# A minibinder's sheet against a Rieske domain

The surface covered by the binder was a patch of short strands and loops, where isoleucines, a proline and an alanine offered nonpolar footing among histidines, acidic side chains and other polar groups. It belonged to a Rieske domain-containing protein from Ignavibacteria, and an 89-residue minibinder met it with the face of a four-stranded sheet.

Target sequence: MSDSQFFFICNVADLVEGKGKRFIINDCDVAVFRLNEEISVLSNICPHQKAAIIYDGIIEENKIICPAHSWEFNIKTGCYQDGRHGLDSFEVKVQDGKVFAKIFRKEINW

Starting binder sequence: SIFERAIDLVEEFREYLRRRLGEDFDLFVEVREFKSGRHLFASLWLDDDGLAVALRVRRRGSRYTFFVYAKPEYRDEFSRRVERLRRLQ

Backbone model:
């Protein structure tokens, strides 16, 4: 499957403002957020403890807070507060009320 | 307080796991203030296995809300213990 392909995730109407929702797309565990009419798609796996719980995190301002250890990530980019890579972020496209994202399977080779 | 009881619950679960599995799980405890209220974070993990269980308790005025996270192998027992505490609020 091409790494450049957009995958259908859900309808915009399936998402609740200010809440996350978990999906398994292209064998990736992802968290989808709807906030201030913007949609973000991030990895659902918190890198600290490898728990699939980001979708249920606390949303405050433009941060998503992991519910296990309160680590903070930018809800749009997935980055830590200092800008370092934190959660994988996937390119999103919204078309005709449908949410798509470029979701890549990460190769273990490197 | 409910936060203290929640911390005790997670510490007791740590001891339960130590007796059952022979593993010394690491404990994390933190209280933070958010717009949604005061939150307690309490969790257990092992470096090579990651998160085992976590309990987050949100206090908003006199109301407490419990959020439970657990690997499948711990979920039933941990959830049962949390539910018992929830009924005491």
């Amino acid at each position: 499957m091409s790494d450049s392909q957009f995958f259908f995730i859900c309808n915009v109407a399936d998402l609740v403002e200010g809440k996350g929702k978990r999906f398994i797309i292209n064998d990736c565990d992802v968290a989808v957020f709807r906030l201030n009419e913007e949609i973000s798609v991030l990895s659902n796996i918190c890198p600290h403890q490898k728990a699939a719980i980001i979708y249920d995190g606390i949303i405050e301002e433009n941060k998503i807070i992991c519910p296990a250890h309160s680590w903070e990530f930018n809800i749009k980019t997935g980055c830590y507060q200092d800008g370092r890579h934190g959660l994988d972020s996937f390119e999103v496209k919204v078309q005709d009320g449908k949410v798509f994202a470029k979701i890549f399977r990460k190769e273990i080779n490197w | 307080s409910i936060f203290e009881r929640a911390i005790d619950l997670v510490e007791e679960f740590r001891e339960y796991l130590r007796r059952r599995l022979g593993e010394d799980f690491d404990l994390f405890v933190e209280v933070r203030e958010f717009k949604s209220g005061r939150h307690l974070f309490a969790s257990l993990w092992l470096d090579d296995d990651g998160l085992a269980v976590a309990l987050r308790v949100r206090r908003r005025g006199s109301r407490y809300t419990f959020f439970v996270y657990a690997k499948p192998e711990y979920r039933d027992e941990f959830s049962r213990r949390v539910e018992r505490l929830r009924r005491l609020q």

All structures were computer models, and the effects on binding were predicted from them, not measured. Each design was compared with the parent sequence, meaning the best binder found up to that point. Mutations were always in the binder.

## The nonpolar patch and its borders

The first design carried Phe34His. On the binder's first strand, Phe34 had rested against target Ile58, Glu60 and Ile65. Set against the parent sequence, the variant's predicted affinity came out far behind. No reliable bound arrangement emerged, so new contacts could not be read. A polar imidazole was probably a poor partner for two isoleucines.

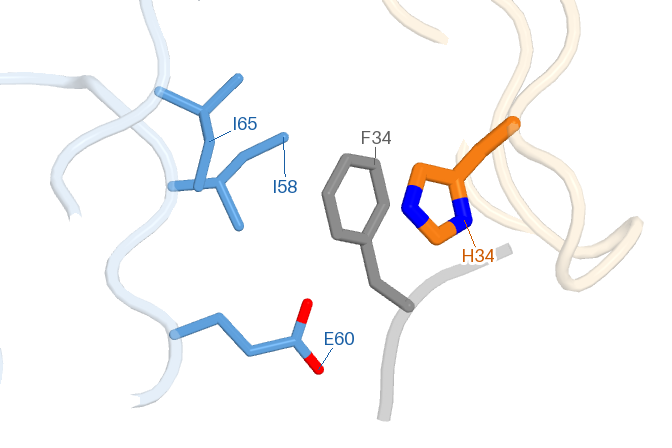
Phe34His, overlaid on the parent's pose near target Ile58, Glu60 and Ile65, with the old side chain gray, the new one orange and target residues blue. The close-ups each come from a single predicted structure, whose polar contacts are dashed; a bond that most other predictions lack is treated as absent in the text.

Arg56Lys changed a third-strand residue that lay against target Ile58 and Pro67. This variant was dropped, being predicted to bind less well. Lysine kept both contacts, and a few others formed nearby, but binder Tyr69 lost its hydrogen bond to target Asp56 and its packing against Asp56 and Pro67. Since the charge was unchanged, arginine's longer reach and flat guanidinium group may have helped to organize this corner.

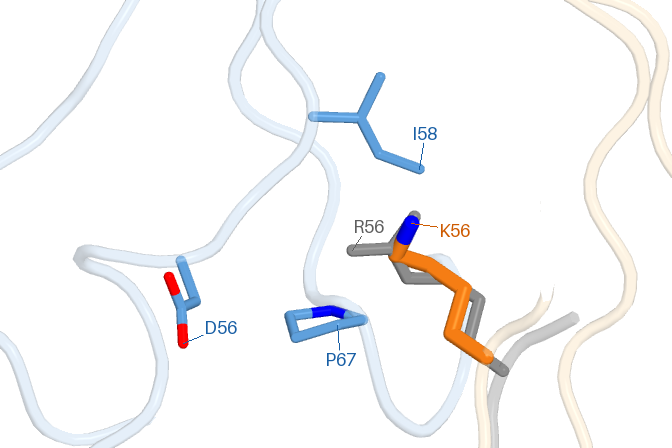
Arg56Lys beside target Asp56, Ile58 and Pro67.

Phe41Trp/Arg56Lys combined that lysine with a larger ring on the second strand, where Phe41 had touched target Ile58, Pro67 and Ser70. With both in place, the computed affinity fell steeply, and the binder could not be placed with confidence. The loss exceeded that of Arg56Lys alone, suggesting that the indole was too bulky for the middle of the interface.

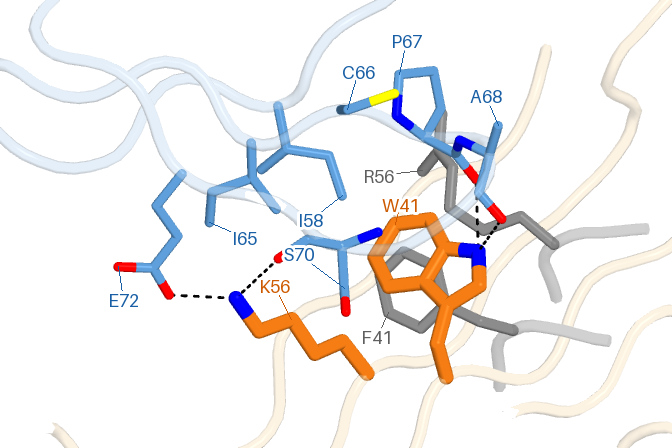
Phe41Trp/Arg56Lys with target Ile58, Ile65 through Ala68, Ser70 and Glu72.

Ala54Gln lengthened a third-strand side chain whose methyl group had met target Ala68. The predicted verdict was a severely impaired binder, with no dependable model of the complex. Two facing alanines allow backbones to approach closely, and there was probably no room for glutamine.

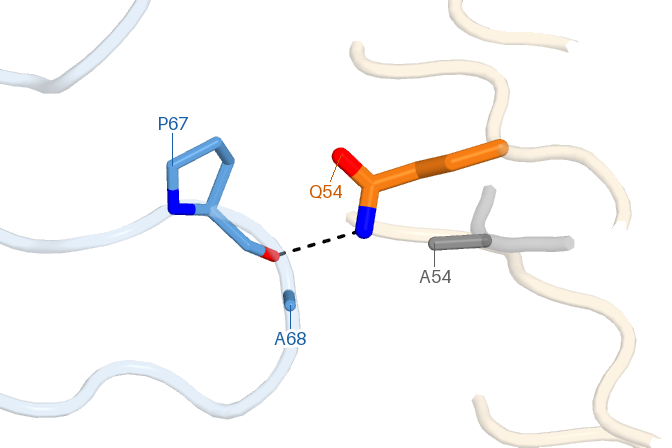
Ala54Gln opposite target Pro67 and Ala68.

Arg32Lys/Phe41Glu altered the central phenylalanine along with Arg32, which had hydrogen-bonded to the backbone of target Ser70 and formed a salt bridge with target Glu72. After these mutations, the binder was expected to hold the target far more loosely than the parent did. Its position was left uncertain. Burying a carboxylate against isoleucine and proline was a likely cost, although the lysine could have contributed too.

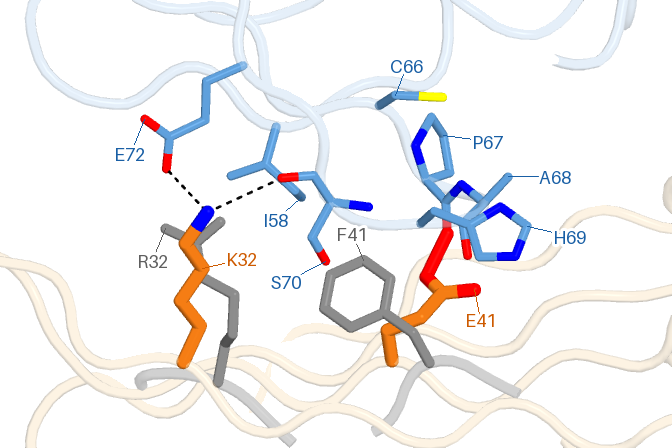
Arg32Lys/Phe41Glu with target Ile58, Cys66 through Ser70, and Glu72.

Arg32Lys/Lys35His/Tyr69Leu reached three sites with polar contacts. Besides the bonds made by Arg32, the parent had Lys35 lying against target Glu60 with a backbone hydrogen bond, and Tyr69 covering target Ile53, Asp56 and Pro67 while hydrogen-bonding to the aspartate. Binding was predicted to be badly compromised, and no trustworthy complex was obtained. Leucine could not supply tyrosine's hydroxyl, but its share of the loss could not be separated from the others.

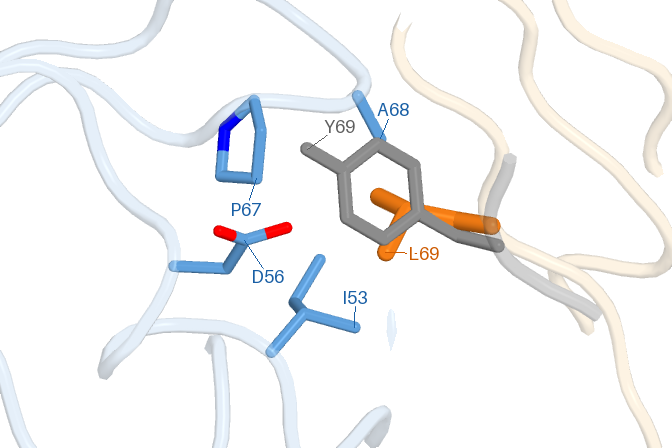
The Tyr69Leu mutation near target Ile53, Asp56, Pro67 and Ala68.

Phe41Val/Gly50Gln/Arg56Phe replaced two residues that shared target Ile58 and Pro67, plus a glycine that only grazed target Gln49. In modelled affinity, the variant trailed the parent by a wide margin, and it found no convincing placement. Valine may have left a hollow where the ring had been, while either of the other mutations could have disturbed the third strand's fit.

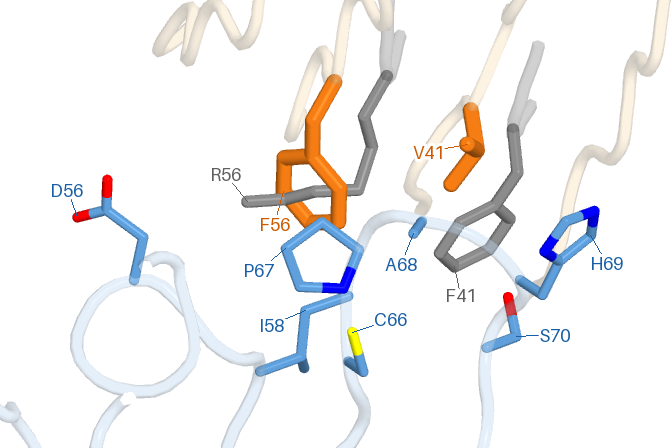
Phe41Val and Arg56Phe with target Asp56, Ile58 and Cys66 through Ser70.

Arg32Asn/Arg56Leu removed one arginine from target Ser70 and Glu72 and another from target Ile58 and Pro67. The design was discarded, with much weaker predicted binding and no clear docking geometry. Asparagine, short and neutral, could not have kept the salt bridge, and leucine lacked arginine's reach. The starting sequence remained the parent.

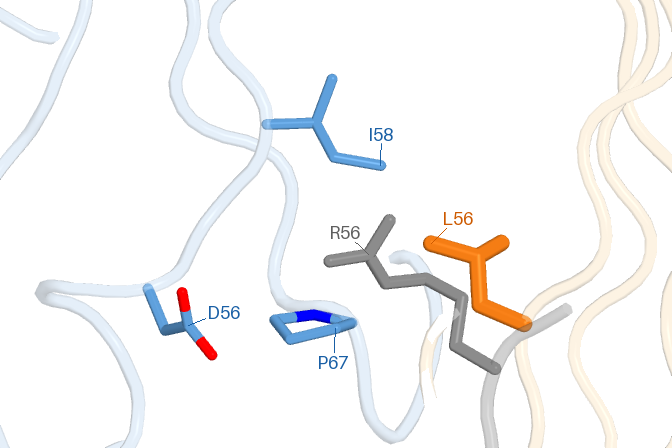
The Arg56Leu mutation beside target Asp56, Ile58 and Pro67.

## The first strand and the flanking loops

Phe34Leu put an aliphatic side chain in place of the ring that touched target Ile58, Glu60 and Ile65. With leucine there, predicted affinity rose, and this design became the parent sequence. Leu34 kept both isoleucine contacts but no longer touched Glu60, which now formed hydrogen bonds with binder Ser36. Binder Leu51 also gained packing against target Gln49. Taken with Phe34His, this suggested that the site suited a compact nonpolar group, one that let the adjoining loop settle against the glutamate.

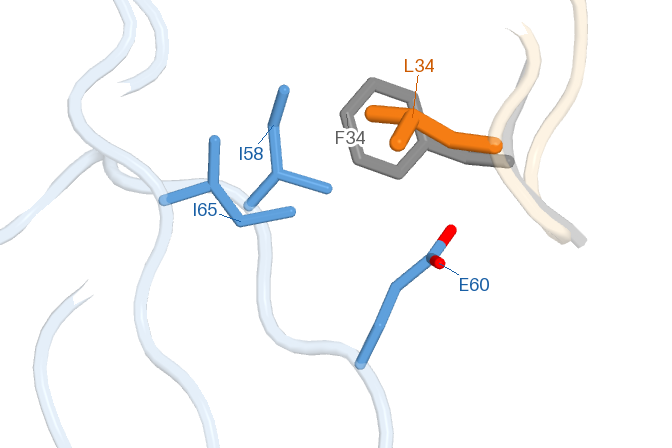
Phe34Leu among target Ile58, Glu60 and Ile65.

Phe28Leu/Asp47Glu changed a first-strand ring that leaned on target His69 and a loop aspartate that scarcely reached target Lys50. It was judged an improved binder in the prediction, and both mutations were carried forward. Leu28 still met His69, and Glu47 made a backbone hydrogen bond to Lys50. In addition, binder Phe41 now touched target His69, and binder Trp45 touched target His48. The sheet may have seated more closely against these histidines, though neither mutation could be credited alone.

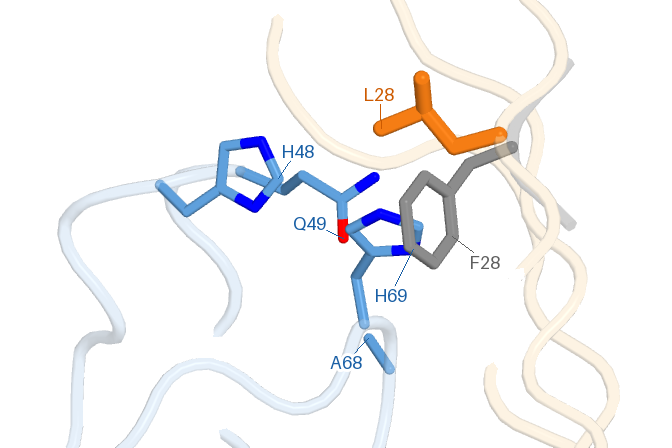
The Phe28Leu mutation with target His48, Gln49, Ala68 and His69.

Leu28Asn/Val29Thr/Ser43Gln came next. In the parent, Leu28 lay against target His69, Val29 only brushed it, and Ser43 hydrogen-bonded to target Gln49. The mutated binder was predicted to grip more loosely, and it was set aside. Gln43 reached His69, but neither Asn28 nor Thr29 kept a stable contact. Binder Trp45 also parted from target His48, and the bond from binder Glu47 to target Lys50 disappeared. The glutamine's new contact apparently did not repay those losses.

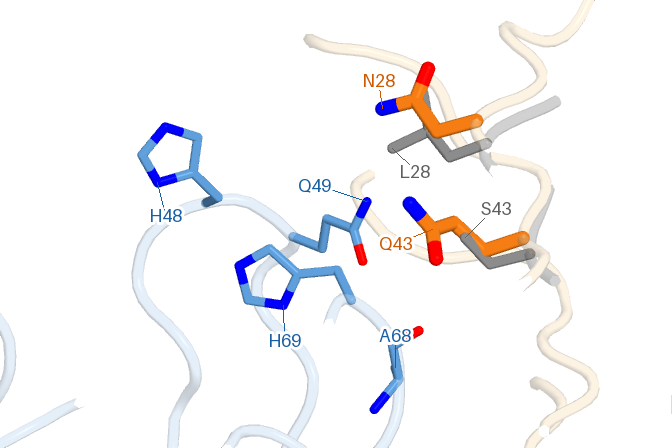
Leu28Asn and Ser43Gln with target His48, Gln49, Ala68 and His69.

## The middle of the sheet

Phe41Tyr/Ala42Leu added a hydroxyl to the ring that by now touched target Ile58 and all of Pro67 through Ser70, and enlarged a neighbor in marginal contact with target Ala68. Modelled binding suffered greatly. Tyr41 lost Ile58, and Leu42 made no lasting contact. Binder Phe67 gained target Asp56 and Pro67, but binder Trp45 and Arg56 lost target His48 and Pro67, respectively, and binder Tyr69 lost its hydrogen bond. Such scattered changes suggested that added bulk had shifted the sheet.

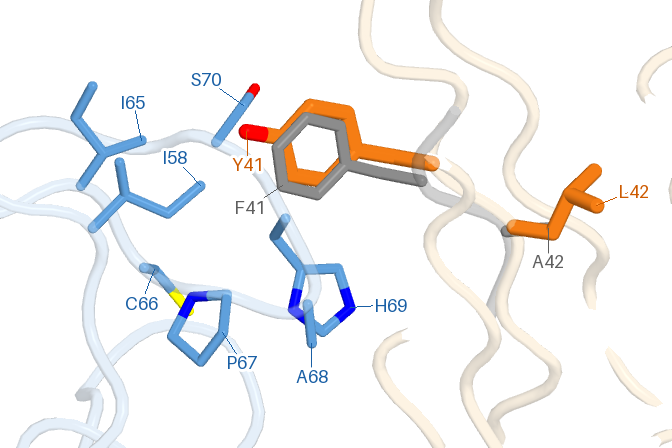
Phe41Tyr/Ala42Leu facing target Ile58 and Ile65 through Ser70.

Phe41Met/Glu47Ser exchanged the same ring for a flexible chain and shortened the loop residue bonded to target Lys50. Its computed affinity came out well behind the parent's, a large loss that left no credible bound structure. Methionine, though nonpolar, probably could not reproduce the ring's broad, flat surface; the serine's effect remained unknown.

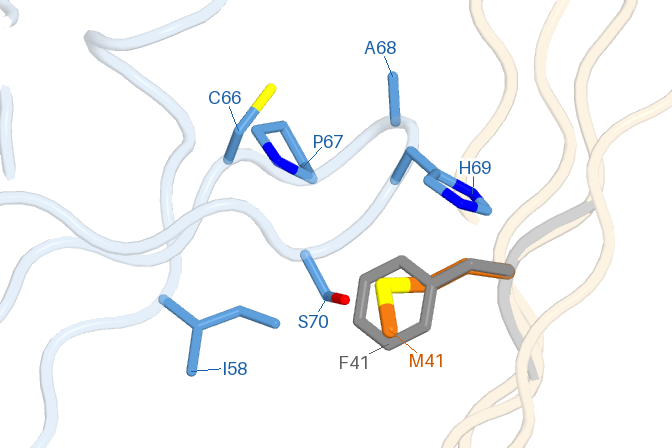
The Phe41Met mutation, overlaid on the parent's pose, with target Ile58 and Cys66 through Ser70.

## The polar rim

Arg19Asp/Glu30Arg/Arg38Ile changed three charges. Glu30 had hydrogen-bonded to target Ser70, whereas Arg19 on the first helix and Arg38 on the second strand had no persistent contact with the target. This variant was kept as the new parent, with stronger predicted binding. Arg30 lay against target His69, and the other two positions still made no steady contact. Replacing a carboxylate with arginine may have suited a site bearing several acidic residues, but the contacts alone did not explain the gain or show which mutation produced it.

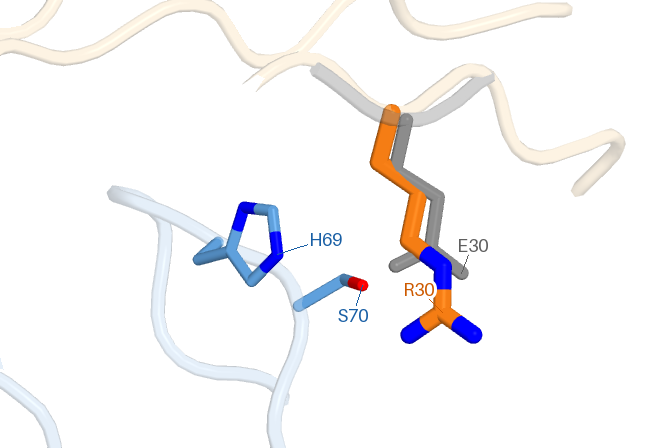
The Glu30Arg mutation beside target His69 and Ser70.

His39Val/Trp45Ser/Tyr69Ile removed three rings. His39 had touched target Ile58, Trp45 had covered target His48 and Gln49, and Tyr69 had engaged target Ile53, Asp56 and Pro67. With these mutations, expected affinity dropped sharply, and the complex could not be modelled reliably. The smaller side chains presumably gave up too much packing, along with the tyrosine's hydrogen bond.

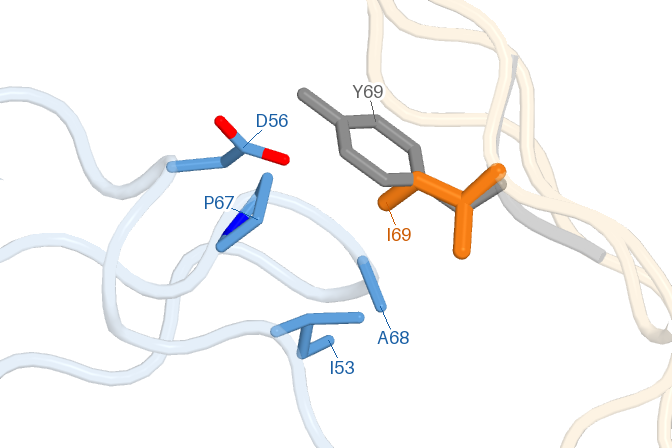
The Tyr69Ile mutation near target Ile53, Asp56, Pro67 and Ala68.

Arg32Ser/Glu47Gln replaced the arginine that bonded to target Ser70 and Glu72, together with the glutamate that made a backbone bond to target Lys50. The prediction was of a greatly impaired binder. Ser32 hardly reached Ser70, and Gln47 only skimmed Lys50. Losing hydrogen bonds at both sites, as well as the salt bridge, was the likely cause.

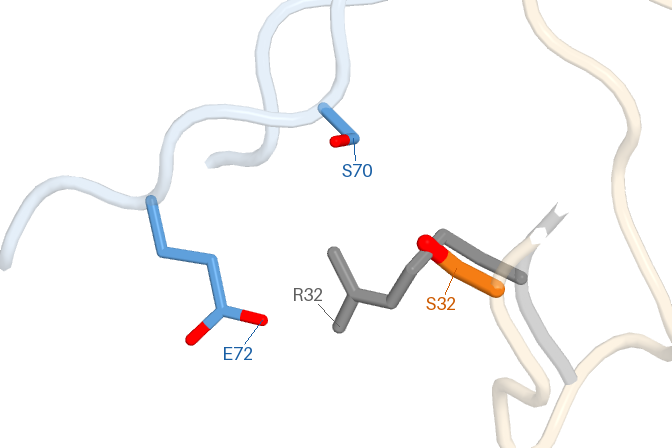
The Arg32Ser mutation with target Ser70 and Glu72.

## The interface as a whole

The best design carried Arg19Asp/Phe28Leu/Glu30Arg/Phe34Leu/Arg38Ile/Asp47Glu. It was predicted to bind far better than the starting sequence, and its interface was modelled with confidence.

Final binder sequence: SIFERAIDLVEEFREYLRDRLGEDFDLLVRVRELKSGIHLFASLWLEDDGLAVALRVRRRGSRYTFFVYAKPEYRDEFSRRVERLRRLQ

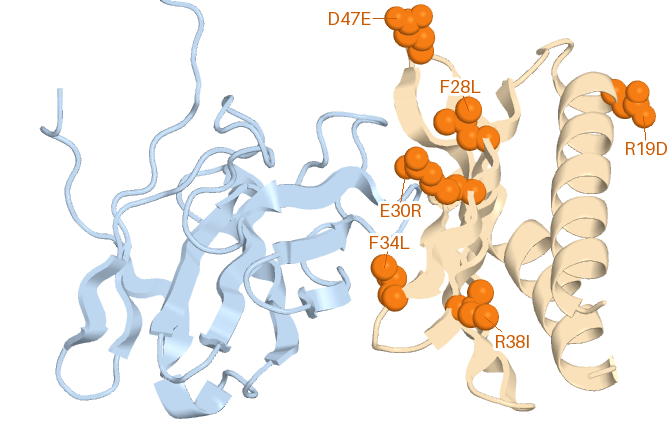
The final complex, with the target pale blue, the binder pale orange and side chains that differ from the start as orange spheres.

The predictions favored a closely fitted nonpolar center. Binder Phe41 covered target Ile58 and Pro67 through Ser70, small Ala54 faced target Ala68, Arg56 lay along target Ile58 and Pro67, and Leu34 met target Ile58 and Ile65. Single mutations supported the choices at positions 34, 54 and 56. Every replacement of Phe41 fared much worse, though each came with other mutations.

Around that center, the favored binder paired Arg32 with target Ser70 and Glu72, Tyr69 with target Asp56, and the Lys35 and Ser36 loop with target Glu60 and Glu61. Leu28 and Arg30 met target His69, while Ser43, Trp45, Glu47 and Leu51 held the target loop from His48 to Ala51. The predictions argued against histidine at binder position 34, a longer polar side chain at 54 and even lysine at 56. Less directly, they favored keeping phenylalanine at 41, arginine at 32, a nonpolar residue at 28 and the rings at 39, 45 and 69.